# Tuning a minibinder against a HicA family toxin

The target was a type II toxin-antitoxin system HicA family toxin from Hyphomicrobiales: MGKTIEKMRANPKADWRIRDVEKACREAGAKFAAPPGGGSHFYVKMDGKRDRLTVPAHKPIKPHYIRQLIRYLQNPDTEL

The starting design was an 87-residue minibinder: DDDRLMRLLDKLDKIPMPKSMKKLIKKIKRAAKKGDYKKAERIANRFHRAINKIASKATSKAEFKTINAMLDLAAEVFDEIEAMQEQ

Here is the predicted structure of the unmutated complex.
Amino acid sequence: MGKTIEKMRANPKADWRIRDVEKACREAGAKFAAPPGGGSHFYVKMDGKRDRLTVPAHKPIKPHYIRQLIRYLQNPDTEL
Amino acid sequence: DDDRLMRLLDKLDKIPMPKSMKKLIKKIKRAAKKGDYKKAERIANRFHRAINKIASKATSKAEFKTINAMLDLAAEVFDEIEAMQEQ
């Protein structure tokens, strides 16, 4: 479990930004990329998972999306 | 009474998507009309997961543009449901 995810679990309501999501993905070995054709959401993909996770790039990222990110990165084949 | 949430859901319903996802939009509308915003939020989460499944299979730029439109509207729907719960 990466250091950034641990901090996110302790306080999902903190001022998390898209750079923090990228860091959490890097620590977990997940791919982090903008979608083809642009957009306001970034795509996360872990090897071995069927689904991608989408995360909005706005401001502080709302705790709802932080909780989804944690579940995605910690559980390789769980529903989101 | 929340005209904004209903307008967002109507916009979302105009985007091409599988029938199963259209049914989730209707369920969100019904829960919100009853004032059950916790249920509306749970169903909106199911809708977001369905978008992620489509996004995982998408290959063309046109498909991603459609998916991005769904994601933007879904995010606004989440924001509005949260706002209704804080009242």

The site on the target spanned a loop from P35 to S40, strand residues such as H41, Y43 and T54, the loop around R52, and K62 beside a helix carrying H64, Y65 and Q68. The binder met it with its third and fourth helices.

All structures and binding effects here came from computer predictions, not experiments. Each trial altered the best design so far, called the parent sequence.

## Trial 1: R to K at position 49, L to A at position 71

The predicted effect of these substitutions was to weaken binding, and they were dropped. The variant could not be placed reliably on the target. Binder R49 had no lasting contact, whereas L71 lay against target H41 and T54. Shrinking the leucine seemed the likelier cause, though this pair could not establish that.

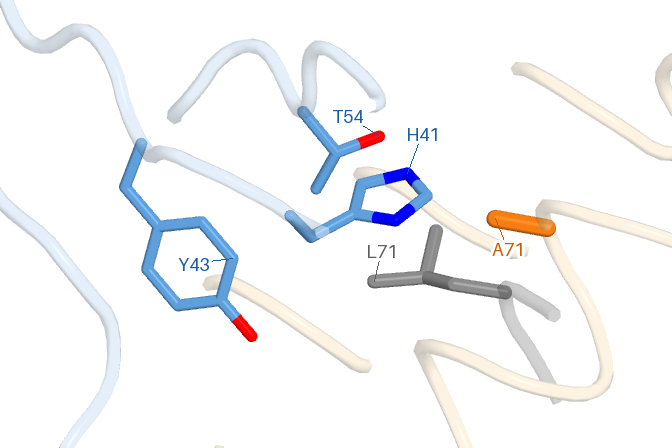
L to A at position 71 near target H41, Y43 and T54, with the old side chain gray, the new one orange and target residues blue. Here and below, any dashes link polar atoms that lie close in one sampled model; only those that persist from model to model count as bonds in the text.

## Trial 2: F to S at position 78

After this substitution, the binder was expected to bind far more loosely, so the parent sequence stayed. Binder F78, in helix 4, had rested on target H64. A small polar serine probably could not replace that broad ring, and no dependable bound structure emerged.

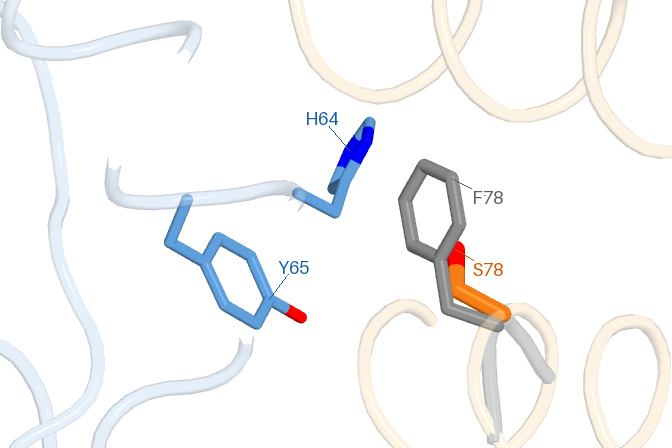
F to S at position 78, overlaid on the earlier design's pose, near target H64 and Y65.

## Trial 3: H to Y at position 48, S to G at position 56

Under these helix 3 substitutions, the modelled interface became stronger, and both were kept. Binder H48 had hydrogen-bonded to target T54 and Q68 and touched Y65. The larger tyrosine bonded to the T54 backbone and lay against both Y65 and Q68.

Glycine gave up the serine's packing on target D51 and its bond to the R52 backbone. However, binder K53 now touched D51, and binder N52 and A58 gained backbone bonds to R52, while N45 lost its bond to target H64. Either the larger ring or a closer backbone fit could have helped.

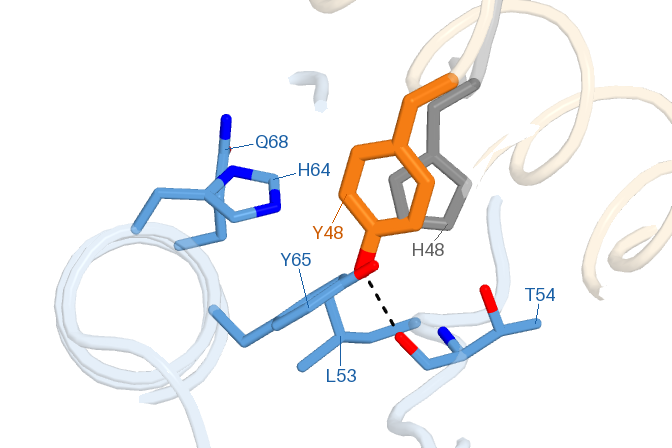
H to Y at position 48 among target L53, T54, H64, Y65 and Q68.

## Trial 4: N to D at position 68

This substitution was predicted to weaken binding sharply and was discarded. Binder N68 had hydrogen-bonded to target Y43 and the G38 backbone. Aspartate adds a charge and lacks the amide's hydrogen bond donor, which may have mattered in this parent sequence, but there was no trustworthy complex to inspect.

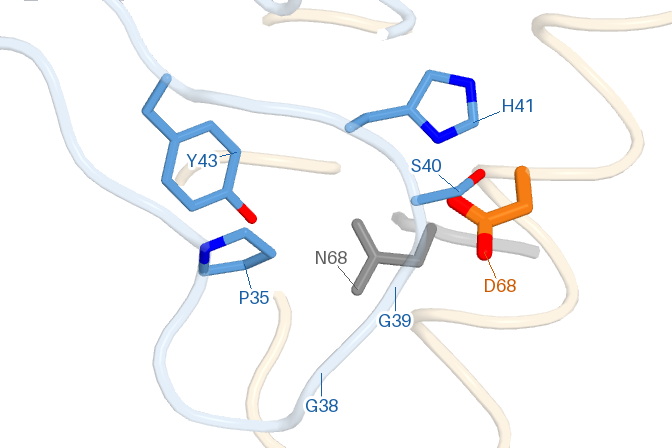
N to D at position 68 beside target G38, G39, S40, H41 and Y43.

## Trial 5: F to L at position 78

With leucine here, the binder was expected to hold on much more loosely, and it had no convincing placement. The parent sequence kept F78. Since leucine is also hydrophobic, the contact with target H64 seemed to need the size or flat face of a ring.

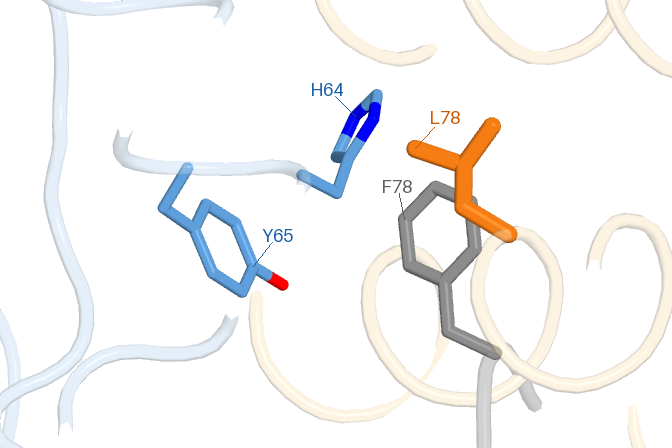
F to L at position 78 near target H64 and Y65.

## Trial 6: N to Q at position 45, A to D at position 58

The predicted interface became far weaker, and neither substitution was kept. Binder N45 had only grazed target H64 and Q68, while A58, in a loop, bonded through its backbone to target R52. Aspartate might have disturbed that loop, but the binding position was too uncertain to tell.

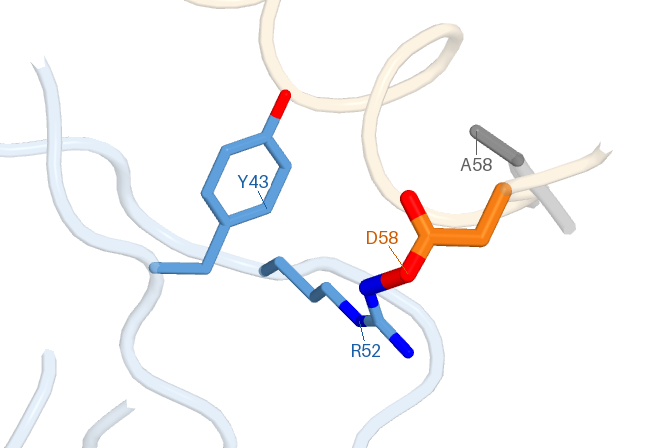
A to D at position 58 near target Y43 and R52.

## Trial 7: F to V at position 64, D to I at position 72

These substitutions greatly weakened predicted binding, leaving no reliable complex, and were dropped. Binder F64 had nestled among target P35, P36, Y43 and R52, and D72 had hydrogen-bonded to S40 and H41. Valine fills less space and an isoleucine side chain cannot hydrogen-bond, so either could have been responsible.

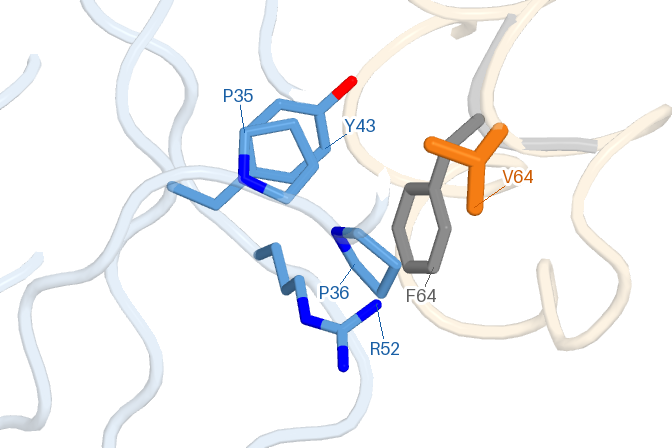
F to V at position 64, overlaid on the earlier design's pose, among target P35, P36, Y43 and R52.

## Trial 8: F to H at position 64

After this substitution, the binder was expected to bind far more loosely, so F64 stayed. No credible bound structure was found. Histidine kept a ring, but a smaller, more polar one, which probably suited the target's P35, P36 and Y43 less well.

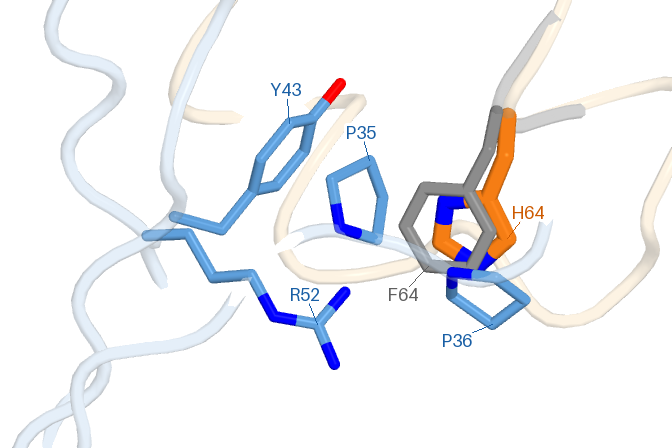
F to H at position 64, overlaid on the earlier design's pose, among target P35, P36, Y43 and R52.

## Trial 9: A to D at position 75

Under this substitution, the computed interface grew stronger, giving a new parent sequence. Binder A75, in helix 4, had scarcely reached target Y65. Aspartate lay against it, hydrogen-bonded to both Y65 and H41, and formed a salt bridge with K59. It apparently satisfied polar groups that alanine had left unused.

Binder N52 also gained a bond to target Q68, and binder N68 bonded to S40. Binder Y48 lost its contacts with target T54 and Q68, and I67 came away from Y43.

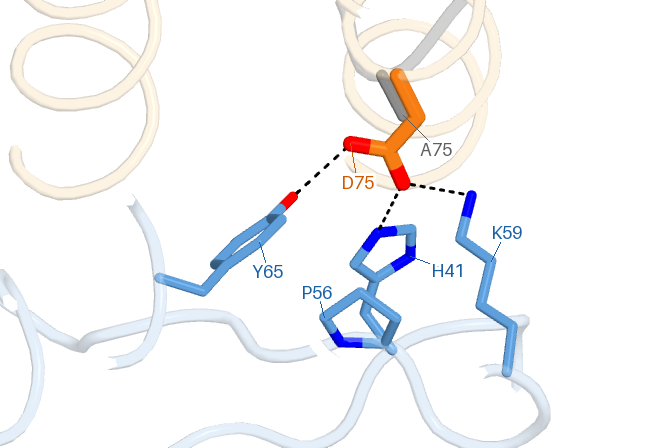
A to D at position 75 among target H41, P56, K59 and Y65.

## Trial 10: Y to L at position 48, A to V at position 55

The predicted effect was much weaker binding, and the pair was discarded. Binder Y48 had covered target H64 and Y65, but leucine reached only Y65. Valine touched target Y43, R52 and T54, yet the backbone bonds from binder positions 52, 55 and 58 to R52 disappeared. Its bulk may have pushed the chains apart, although the missing ring could also have mattered.

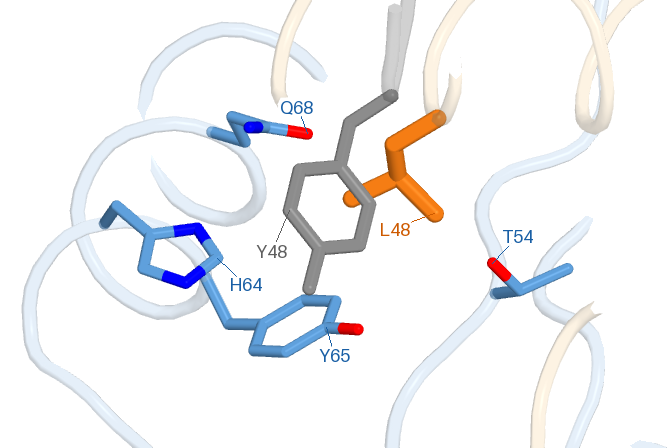
Y to L at position 48 near target T54, H64, Y65 and Q68.

## Trial 11: N to S at position 52

With serine, the binder was expected to bind more loosely, so N52 stayed. This helix 3 asparagine had hydrogen-bonded to target T54 and Q68 and fitted against R52 and L53. Serine kept only the backbone bond to R52, probably being too short for the rest. Binder A58 and F64 also lost hold of R52, and new bonds from N45 and Y48 evidently did not compensate.

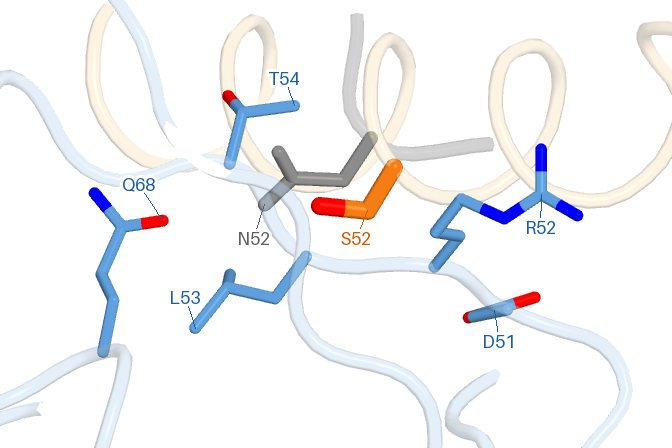
N to S at position 52 near target R52, L53, T54 and Q68.

## Trial 12: N to L at position 45, D to N at position 72

The modelled interface became stronger, and both substitutions were carried forward. Binder L45 settled against target H64, which asparagine had only brushed. N72 preserved the aspartate's hydrogen bond to target S40 without the charge. Binder N52 lost its bond to Q68 and D75 its salt bridge to K59. Added hydrophobic packing was a plausible explanation, but neither substitution was tested alone.

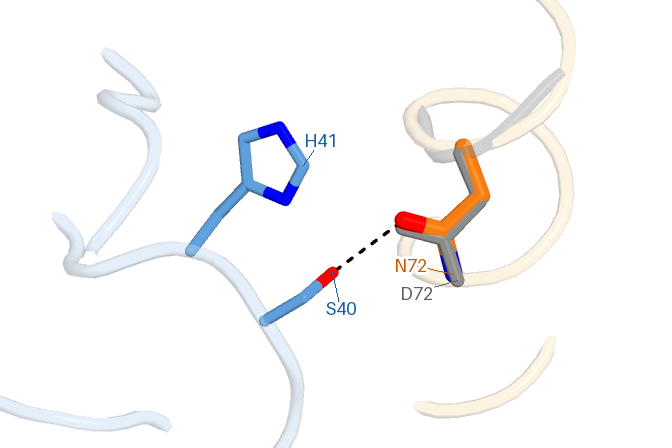
D to N at position 72 beside target S40 and H41.

## Trial 13: K to R at position 65, F to S at position 78

These substitutions were predicted to weaken binding greatly and were dropped. Binder position 65 made no consistent contact as either residue. F78 had rested on target K62 and H64, which serine hardly reached. Together with trial 2, that pointed to the lost ring.

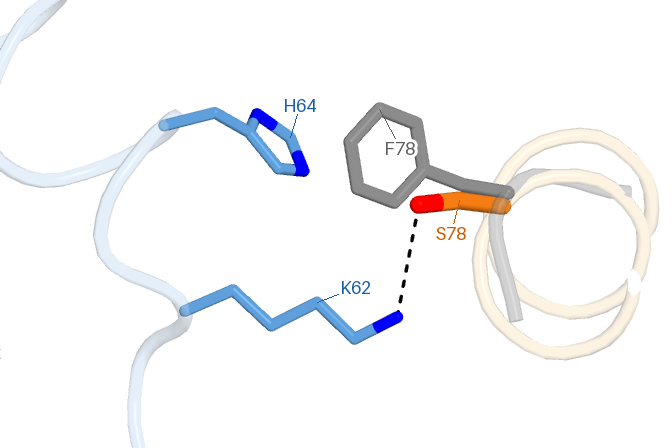
F to S at position 78 near target K62 and H64.

## Trial 14: K to V at position 61, I to V at position 67

After these helix 4 substitutions, the binder was expected to bind far more loosely, and the parent sequence stayed. Binder position 61 still touched target P36, and position 67 still skimmed Y43. Binder N52 lost its packing and backbone bond with target R52, but the local contacts did not explain why.

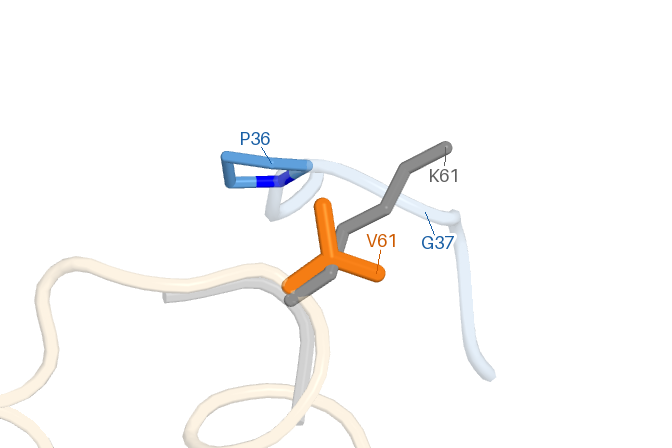
K to V at position 61 near target P36 and G37.

## Trial 15: D to P at position 13

The predicted interface became much weaker, and the proline was discarded. Binder position 13, in helix 1, had no regular target contact before or after. Proline disrupts helical hydrogen bonding, so it may have acted through the fold. Distant contacts shifted both ways, with losses including binder Y48 on target H64 and D75's bond to H41.

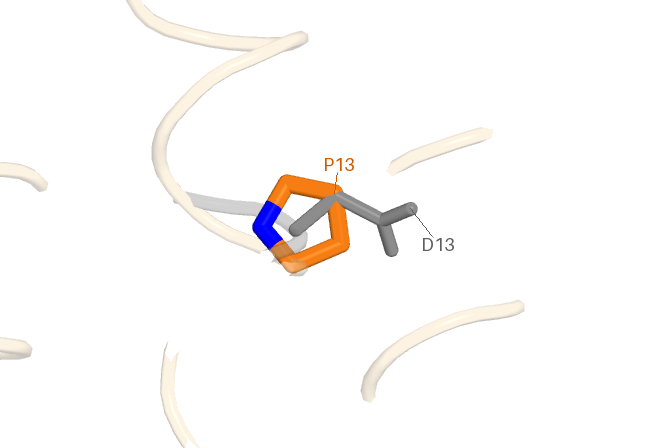
D to P at position 13, with no target residue close enough to draw.

## Trial 16: N to D at position 68

This time, the substitution left predicted binding about the same, and N68 was retained. Both residues lay against target G39 and hydrogen-bonded to the side chain and backbone of S40. Binder D75 also regained its salt bridge to K59. Since trial 4, position 68 had changed partners and the nearby D72 had become neutral, either of which might explain the tolerance.

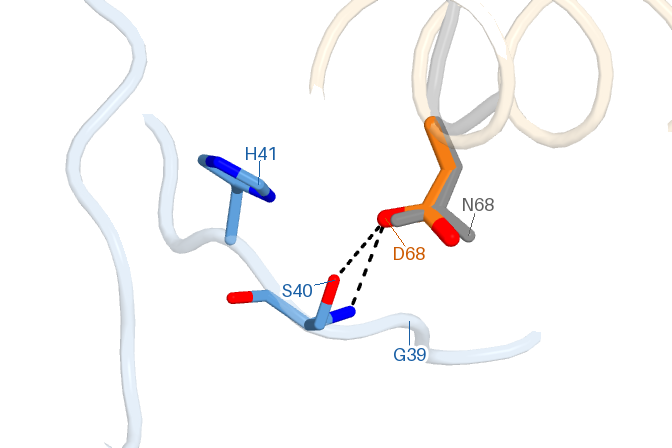
N to D at position 68 beside target G39, S40 and H41.

## Trial 17: L to A at position 71

With this substitution alone, the binder was expected to bind far more loosely, so L71 stayed. Alanine still touched target H41 but no longer reached T54, probably leaving a gap. Binder N52 lost a bond to T54 and N68 one to S40, though both found other partners. This supported the suspicion from trial 1.

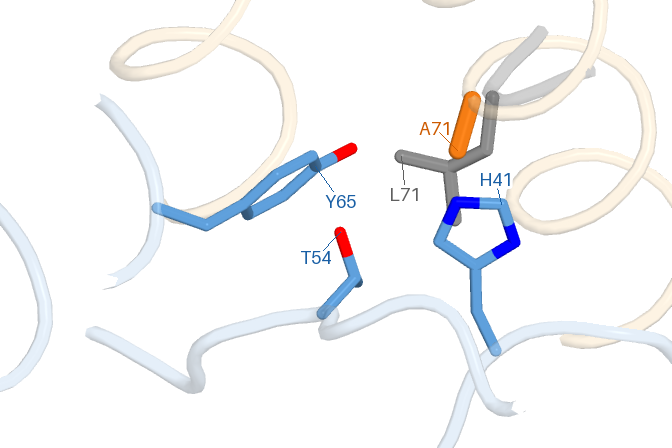
L to A at position 71 near target H41, T54 and Y65.

## Trial 18: N to E at position 72, D to N at position 75

The computed interface became far weaker, and neither substitution was kept. The longer E72 lost the binder's bond from this position to target S40. N75 still bonded to target Y65 but lost its packing there and its bond to H41. Binder L45 and Y48 also slipped off H64. Moving the negative charge seemed to spoil the polar fit, though the two effects could not be separated.

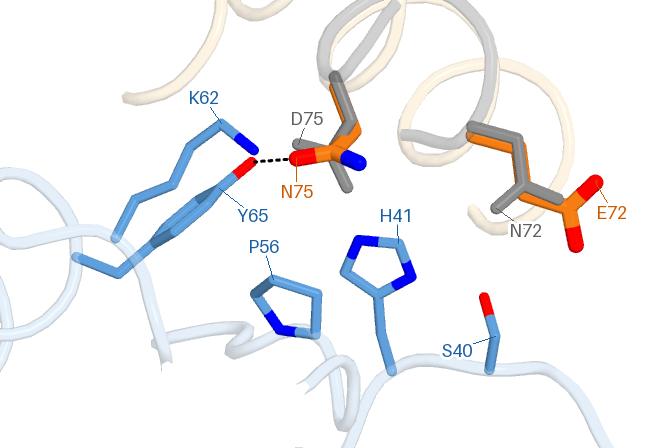
N to E at position 72 and D to N at position 75 near target S40, H41, K62 and Y65.

## The final design

The best design came from trial 12: DDDRLMRLLDKLDKIPMPKSMKKLIKKIKRAAKKGDYKKAERIALRFYRAINKIAGKATSKAEFKTINAMLNLADEVFDEIEAMQEQ

It differed from the start at L45, Y48, G56, N72 and D75. Its interface was modelled with confidence, and its predicted binding was far better than the start's.

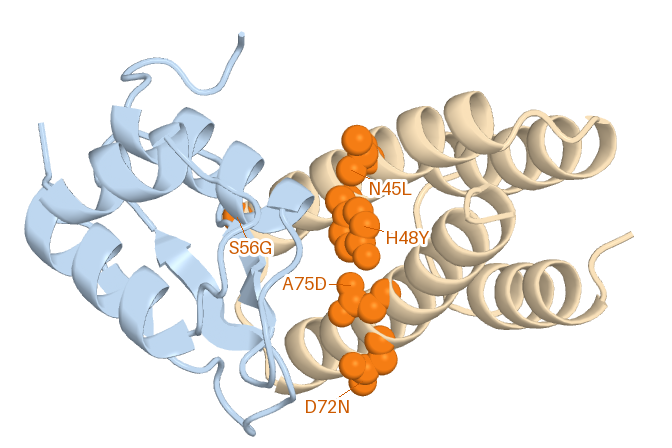
The final complex, with the target pale blue, the binder pale orange and side chains that differ from the start as orange spheres.

## What this target wants from a binder

The predictions favored large hydrophobic side chains at separate patches: binder F64 against target P35, P36, Y43 and R52, L71 across H41 and T54, and F78 against K62 and H64. Binder L45 and Y48 added cover over target H64 and Y65, though each arrived with another substitution.

Between those patches, they favored short polar groups: binder N52 for target T54, D75 for H41 and Y65, and N68 and N72 for S40. Aspartate at position 68 was tolerated only in the later parent sequence. Small residues at binder positions 55, 56 and 58 accompanied close backbone bonding to target R52, while binder D79 and E82 paired with K62, although neither was varied.

The predictions argued against shrinking binder positions 52, 64, 71 or 78, and against proline at position 13, away from the interface. On weaker evidence from paired substitutions, they also discouraged larger side chains at 55 and 58, valines at 61 and 67, and moving the negative charge from 75 to 72.